# Mutations in a minibinder against Legionella secretion system protein D

The target was Legionella secretion system protein D from Flavobacteriales, possibly a single domain of it. Its site spanned strands, loops and a helical surface, mixing nonpolar and charged side chains.

Target sequence: MKYNMETQINDEFRDLKDELKKLNIEVLKIEKIGNGNMDFHEVFYKSPRFEEVKSVYVHLEKIDELIERFKEAYQ

Starting 85-residue minibinder: SKELFDMSKEEKKEFWENLYKLVMTEPEKVKKLVEAAIEAIKKATPLQRFAIYQQLTQVKLILEKNAKSEIQKEILKELDKAMSQ

Folding the sequences together gives this model.
């Protein structure tokens, strides 16, 4: 199960995981992307609204903004 | 909808590099795309709006770190306004 092998999750993402769980969304893994100039993370998640795993991109400084966007879209 | 979910690591890296290049070298084209996306938000369902916001966030993240020209700064201001409550 790939989720367990790649779940060295930064503590800064803990709030994201907790808030998404309240929306029935499970964070499956988080990968750093864009090595160097574009320091983003890709957050993989599963929502009951979709059969496929989905992802979004976020910078660490924008985690709170991402949480609010999930709340607006998934209530 | 299926395009992003099927992408390999290399395809994702190429996508981000191409977006970076587009934002930095063709900002007038990016401005038109951003304005069209902002208009699309007005008619969007909540999930469609979420997807549009995520695309705009990618452009915003690039510009916050790299904007230099006046048009790039204008795009960033437009994004800040459109994506705030």
């Amino acid at each position: 199960m790939k989720y367990n092998m790649e779940t060295q999750i930064n503590d800064e993402f803990r709030d994201l995981k907790d808030e998404l769980k309240k929306l029935n969304i499970e964070v499956l893994k988080i990968e750093k992307i864009g090595n160097g100039n574009m320091d983003f993370h890709e957050v993989f998640y599963k929502s009951p609204r979709f059969e496929e795993v989905k992802s979004v991109y976020v910078h660490l400084e924008k985690i709170d903004e991402l949480i609010e966007r999930f709340k607006e879209a998934y209530q | 909808s299926k395009e992003l979910f099927d992408m390999s690591k290399e395809e994702k890296k190429e996508f981000w590099e191409n977006l970076y290049k587009l934002v930095m070298t063709e900002p007038e084209k990016v401005k038109k795309l951003v304005e069209a996306a902002i208009e699309a938000i007005k008619k969007a369902t909540p999930l469609q709006r979420f997807a549009i916001y995520q695309q705009l966030t990618q452009v915003k993240l690039i510009l916050e770190k790299n904007a230099k020209s006046e048009i790039q700064k204008e795009i960033l201001k437009e994004l800040d306004k459109a994506m705030s409550q």

Binder helix 1 faced target Met38, Phe40, Glu42 and Tyr57, while helix 3 extended from target Phe50 and Tyr74 past Val56 to His59 and Lys62. All structures and effects on binding were computed predictions, not measurements. Each round modified the working design, the best so far, and mutations were carried forward only where stated.

## Round 1: F50L and Y53R

The F50L and Y53R variant ranked worse than the starting design and could not be placed reliably. Binder Phe50 had contacted target Val56, Arg69, Phe70, Ala73 and Tyr74, and binder Tyr53 had rested on target Arg69. Leucine may have underfilled this patch, although neither mutation was isolated.

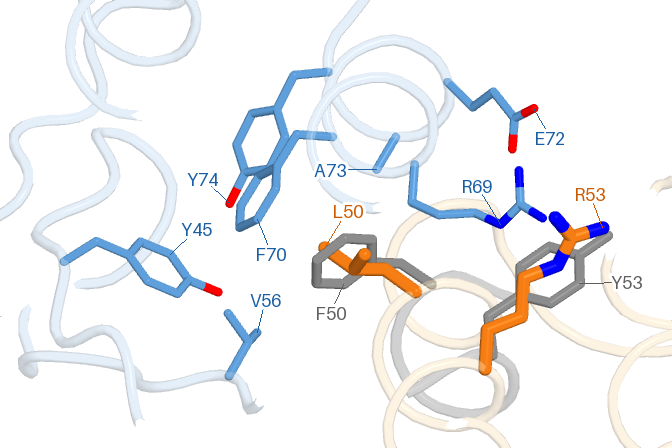
F50L and Y53R (old side chains gray, new orange) with target residues in blue, including Val56, Arg69 and Phe70. Dashes in these pictures mark polar contacts in a single prediction; the description keeps to bonds found in a majority of the models.

## Round 2: S84E

S84E scored about level with the working design and was not retained. Neither side chain at this helix 4 position made steady contact with the target.

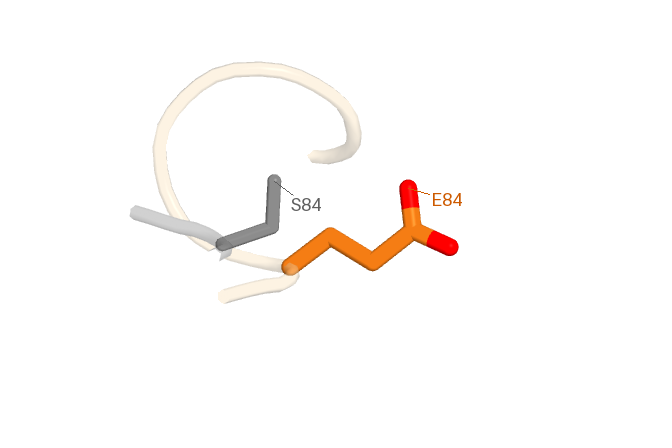
S84E, with no target residue near enough to draw.

## Round 3: W16F

W16F increased predicted affinity and was carried forward. In helix 1, tryptophan had contacted target Met38, Phe40 and Tyr57; phenylalanine kept the two aromatic partners. Binder Phe50 also gained target Leu66, while binder Gln58 left target Tyr57. The smaller ring may have let the helices settle more favorably.

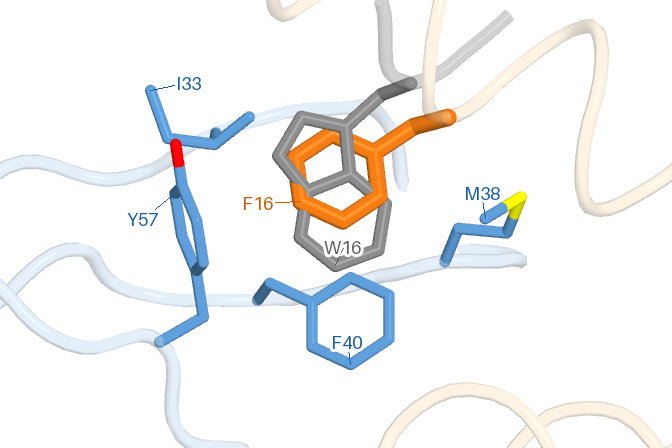
W16F beside target Ile33, Met38, Phe40 and Tyr57.

## Round 4: Y53R and Q58L

Y53R with Q58L scored below the working design. In helix 3, Arg53 preserved packing against target Arg69 and added a salt bridge to Glu72. Binder Leu58 kept target Phe40 and reached Tyr57. These apparent gains did not explain the decline.

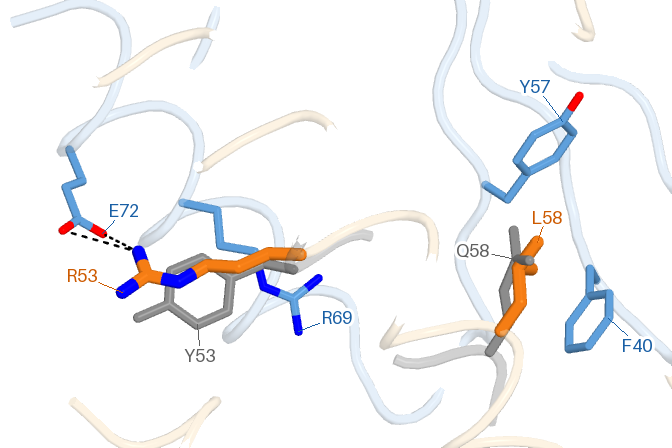
Y53R and Q58L with target Phe40, Tyr57, Arg69 and Glu72.

## Round 5: L4Y and E64D

With L4Y and E64D, the design ranked far worse, and its placement became uncertain. Binder loop residue Leu4 had lacked a steady partner, whereas binder Glu64 had formed a salt bridge with target Lys62. Aspartate may have been too short for that pairing, or tyrosine too bulky for the loop.

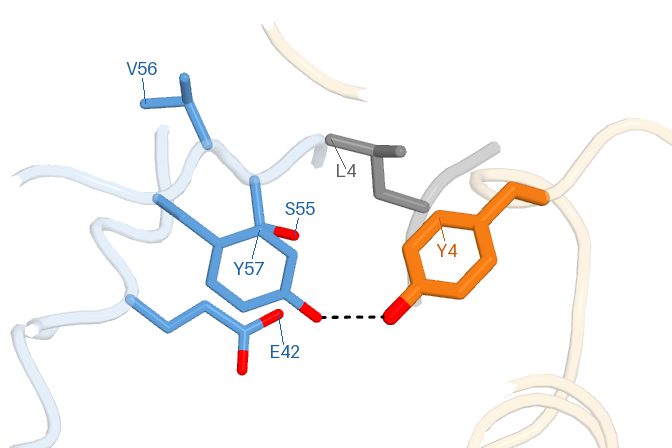
L4Y near target Glu42, Ser55, Val56 and Tyr57.

## Round 6: K12V

Predicted affinity decreased sharply with K12V, and no dependable binding mode emerged. Lys12 in binder helix 1 had packed against target Glu42 and formed a salt bridge with it. Short, uncharged valine could not supply that bridge, suggesting that the pair helped anchor the helix.

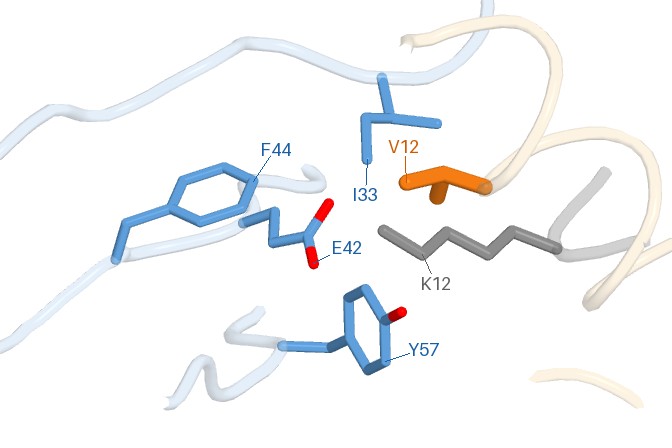
K12V with target Ile33, Glu42, Phe44 and Tyr57.

## Round 7: Q48E and K65Q

Q48E and K65Q were expected to give a weaker binder. Both lay in helix 3, where position 48 had no lasting target contact before or after. Position 65 exchanged target His59 for Met38, and binder Gln58 regained target Tyr57. Binder Phe50 lost target Leu66, a possible cost of the rearrangement.

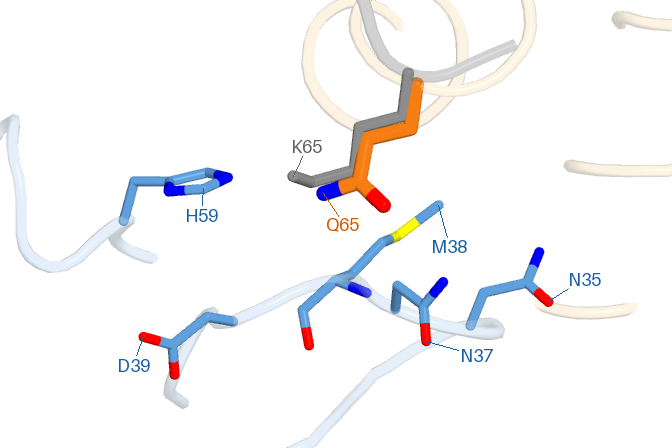
K65Q near target Met38 and His59, with the old binder superimposed on the new pose.

## Round 8: T57N and K77A

The combination of T57N and K77A ranked worse. Binder Thr57 had only grazed target Glu65; asparagine instead hydrogen-bonded to the backbone of target Tyr57. Binder Gln54 lost its bond to that backbone, and binder Phe50 lost target Leu66, perhaps outweighing new contacts by binder Leu61. Position 77 in helix 4 remained unengaged.

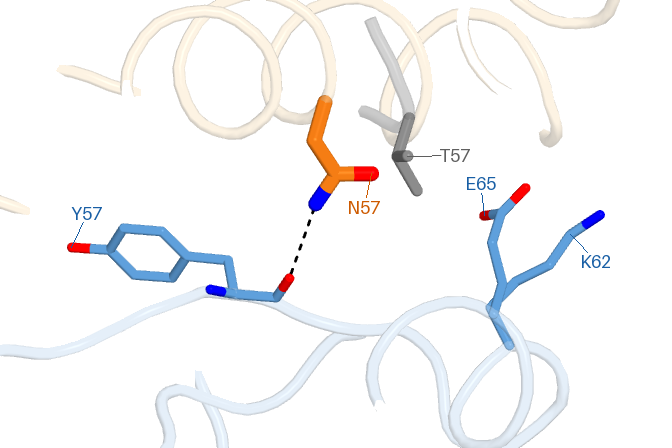
T57N beside target Tyr57, Lys62 and Glu65.

## Round 9: F5D and Y20I

F5D plus Y20I scored far below the working design, leaving the complex poorly defined. Binder loop residue Phe5 had lain against target Phe44 and Val53, and binder Tyr20 against target Met38. A carboxylate plausibly suited the nonpolar patch poorly, but losing either ring could have contributed.

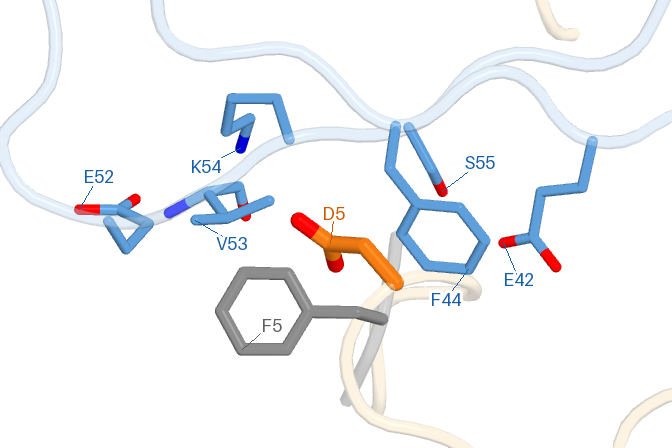
F5D with target Glu42, Phe44, Val53 and Lys54.

## Round 10: Y20V and Q85D

Y20V and Q85D decreased predicted affinity. Valine lost the contact tyrosine had made from helix 1 to target Met38, while the binder's terminal residue had no steady partner in either form. Reduced reach at position 20 was a plausible, unproven cause.

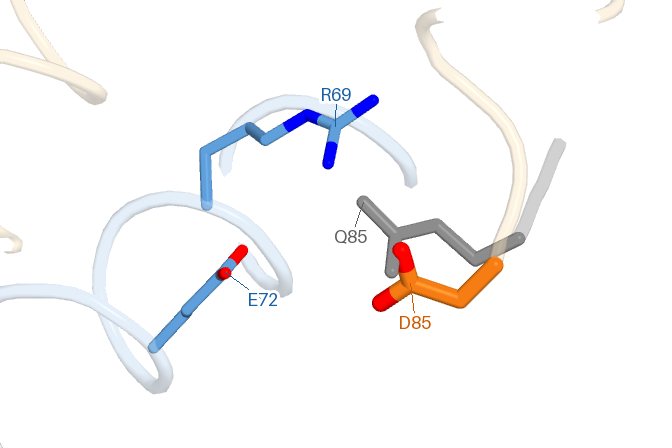
Q85D with target Arg69 and Glu72.

## Round 11: K12G, Y53F and K65L

The triple mutant K12G, Y53F and K65L ranked far worse and had no reliable orientation. The original residues had contacted target Glu42, Arg69 and His59, respectively. Given the K12V result, removing the binder's Lys12 salt bridge was a likely contributor; glycine may also have destabilized helix 1.

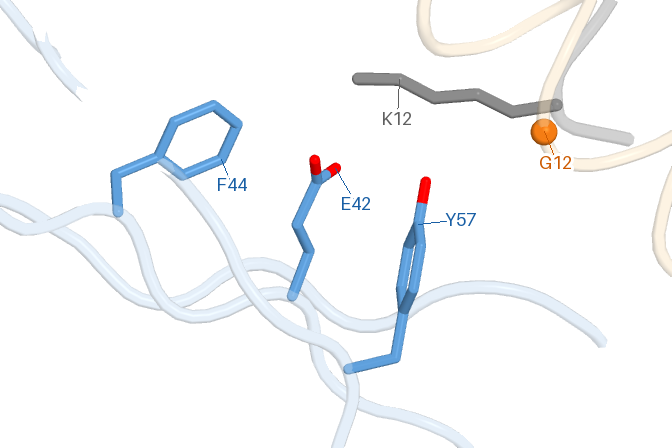
K12G near target Glu42, Phe44 and Tyr57, with the variant superimposed on the earlier pose.

## Round 12: K60R and L61I

K60R and L61I scored above the working design, and both were retained. In helix 3, Arg60 remained near the like-charged target Lys62 but gained a salt bridge to Glu65. Binder Ile61 kept target His59 and, in this model, lost Phe40. The new charge pair may have helped, although the mutations were not separated.

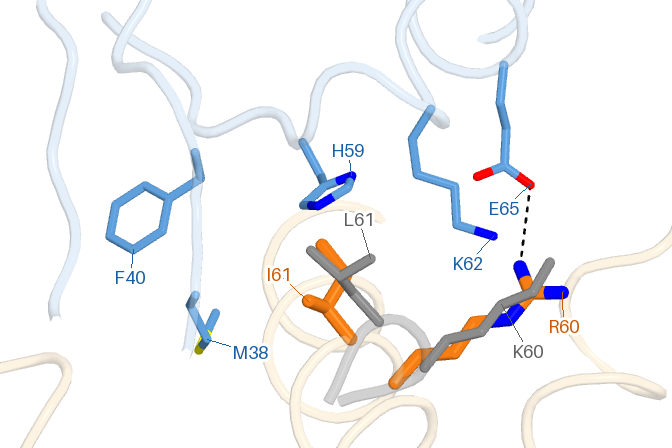
K60R and L61I with target Phe40, His59, Lys62 and Glu65.

## Round 13: F5K and L47E

The F5K and L47E variant was expected to be a weaker binder. Binder Lys5 contacted target Phe44 and Val53, whereas Phe5 had no consistent partner at this stage. In helix 3, Glu47 traded packing against target Phe50 and Tyr74 for a salt bridge to Arg49, possibly a poor exchange. Binder Gln54 also lost its hydrogen bond, and binder Lys9 left target Ile33.

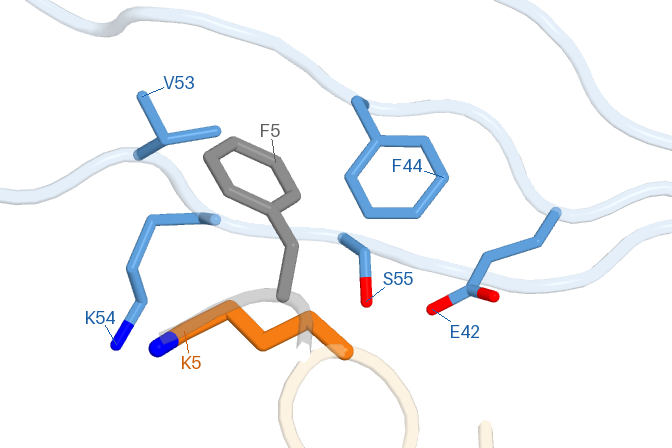
F5K near target Phe44 and Val53, with the old binder superimposed on the new pose.

## Round 14: Y20F and M83F

Y20F with M83F ranked better and became the working design. Binder position 20 merely shifted a glancing contact from target Asn37 to Met38. In helix 4, Phe83 kept the backbone hydrogen bond to target Arg69 and added packing against Glu65, which may have usefully extended the interface.

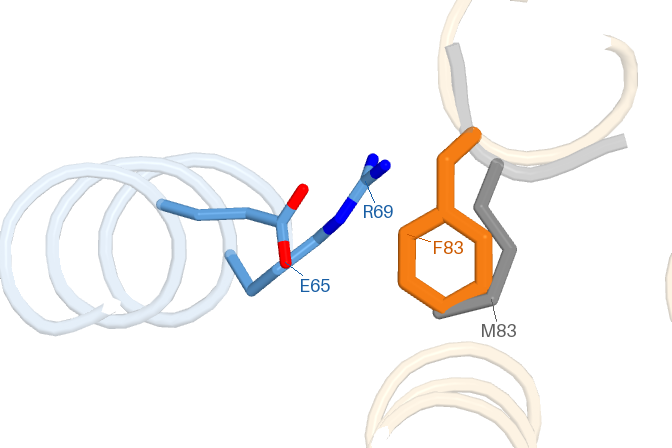
M83F beside target Glu65 and Arg69.

## Round 15: Q54W and T57Y

Q54W and T57Y greatly decreased predicted affinity, and the binder could not be positioned with confidence. Binder Gln54 had rested on target Val56, while binder Thr57 had brushed target Lys62 and Glu65. Two large rings may have overcrowded the middle of helix 3.

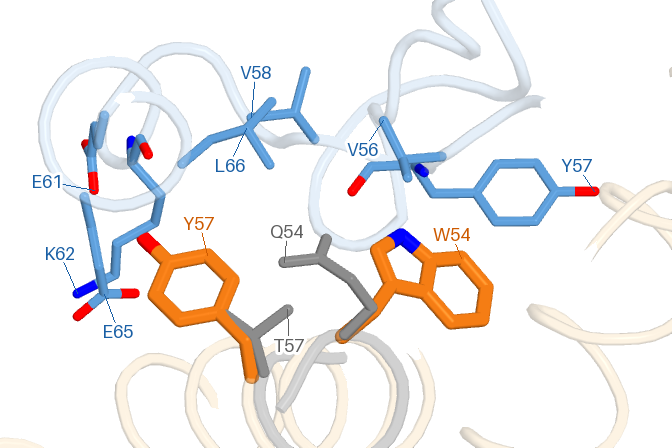
Q54W and T57Y near target Val56, Tyr57, Lys62 and Glu65, with the variant superimposed on the earlier pose.

## Round 16: K13L and Q54H

Together, K13L and Q54H scored below the working design. In helix 1, Leu13 turned a marginal contact with target Ile33 into packing. Binder His54 kept target Val56, packed against Tyr57 and hydrogen-bonded to its backbone. The contacts left the result unexplained.

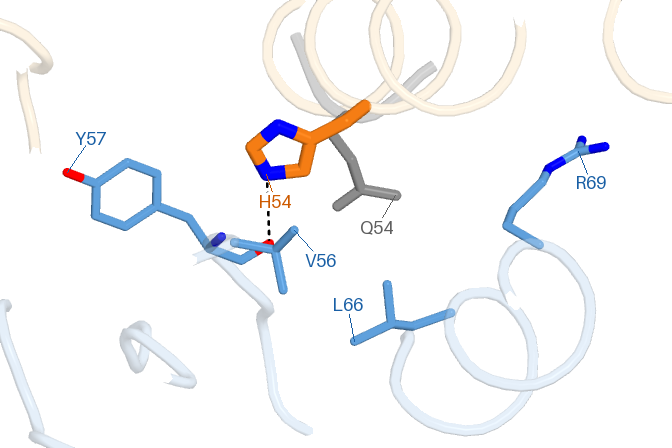
Q54H with target Val56, Tyr57, Leu66 and Arg69.

## Round 17: L22F, Q58K and I61L

A weaker binder was predicted with L22F, Q58K and I61L. Position 22 in helix 1 stayed unengaged, binder position 58 switched from target Phe40 to Tyr57, and position 61 exchanged target Lys62 for Tyr57. Binder Asn66 gained target Asn37, perhaps too little to offset binder Lys12 and Phe50 losing target Ile33 and Leu66, respectively.

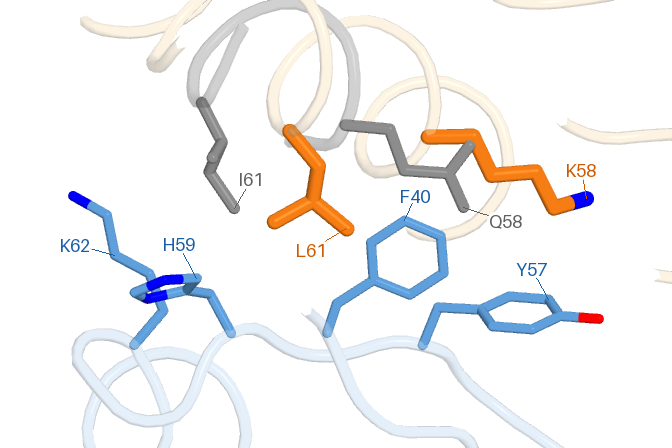
Q58K and I61L with target Phe40, Tyr57, His59 and Lys62.

## Round 18: F20Y and Q58I

F20Y and Q58I left predicted affinity essentially unchanged and were not adopted. Binder Tyr20 engaged target Met38 more fully, position 58 moved from target Phe40 to Tyr57, and binder Leu4 also reached that tyrosine. Lost packing against target Ile33, Lys62 and Leu66 may have cancelled any gain.

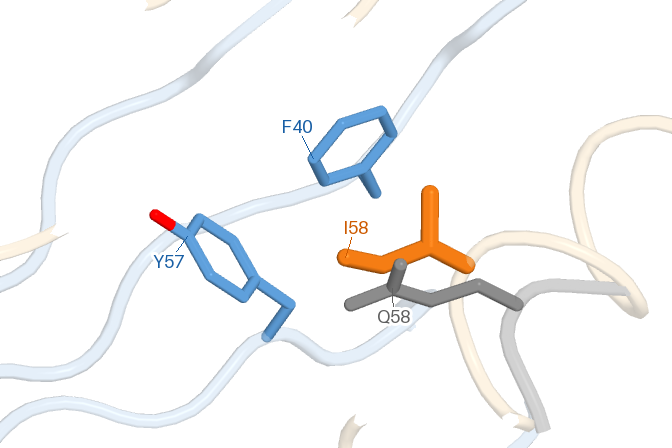
Q58I beside target Phe40 and Tyr57.

## Round 19: E17S, Q54N and Q58I

E17S, Q54N and Q58I were expected to give a stronger binder and were all kept. Binder Asn54 retained target Val56 and hydrogen-bonded to the Tyr57 backbone, while binder Ile58 added target Tyr57 to the existing Phe40 contact. Position 17 in helix 1 had no steady partner either way. Elsewhere, binder Phe50 gained target Tyr74 and binder Asn66 bonded to the backbone of target Asn37, although some packing against target Ile33 and Lys62 was lost. Histidine had made the same Tyr57 bond in a lower-ranked variant, so overall fit may have mattered more than that bond alone.

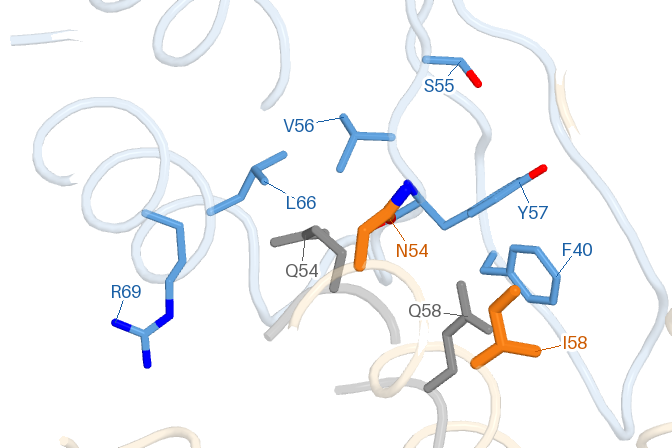
Q54N and Q58I with target Phe40, Val56 and Tyr57.

## The final design

The best design carried W16F, E17S, Y20F, Q54N, Q58I, K60R, L61I and M83F. It ranked far better than the start, with a confidently predicted interface.

Final sequence: SKELFDMSKEEKKEFFSNLFKLVMTEPEKVKKLVEAAIEAIKKATPLQRFAIYNQLTIVRIILEKNAKSEIQKEILKELDKAFSQ

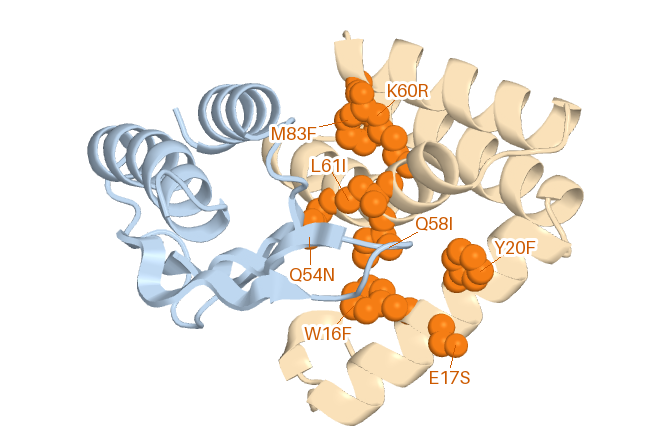
The final complex, with the target pale blue, the binder pale orange and side chains differing from the start as orange spheres.

## What the predictions favored

The predictions favored nonpolar packing on both of the main helices. Binder Phe16, preferred over tryptophan, covered target Ile33, Met38, Phe40 and Tyr57, with binder Phe5, Phe20, Ile58 and Ile61 extending that surface. Binder Leu47 and Phe50 covered the region around target Ala73 and Tyr74, while binder Tyr53 and Phe83 lay against target Arg69 and Glu65, respectively. In the middle of helix 3, compact, polar Asn54 met the target backbone.

Complementary charges completed the interface: binder Lys12 with target Glu42, binder Arg60 with target Glu65, and binder Glu64 with target Lys62. Only the preferences for Lys12 and Phe16 rested on single mutations.

The predictions argued against replacing binder Lys12 and, more tentatively, against removing the rings at binder positions 5, 20, 50 and 53, placing a charge at 47, shortening Glu64, or introducing bulky aromatics at 54 and 57 together. Extra contacts alone did not guarantee higher predicted affinity.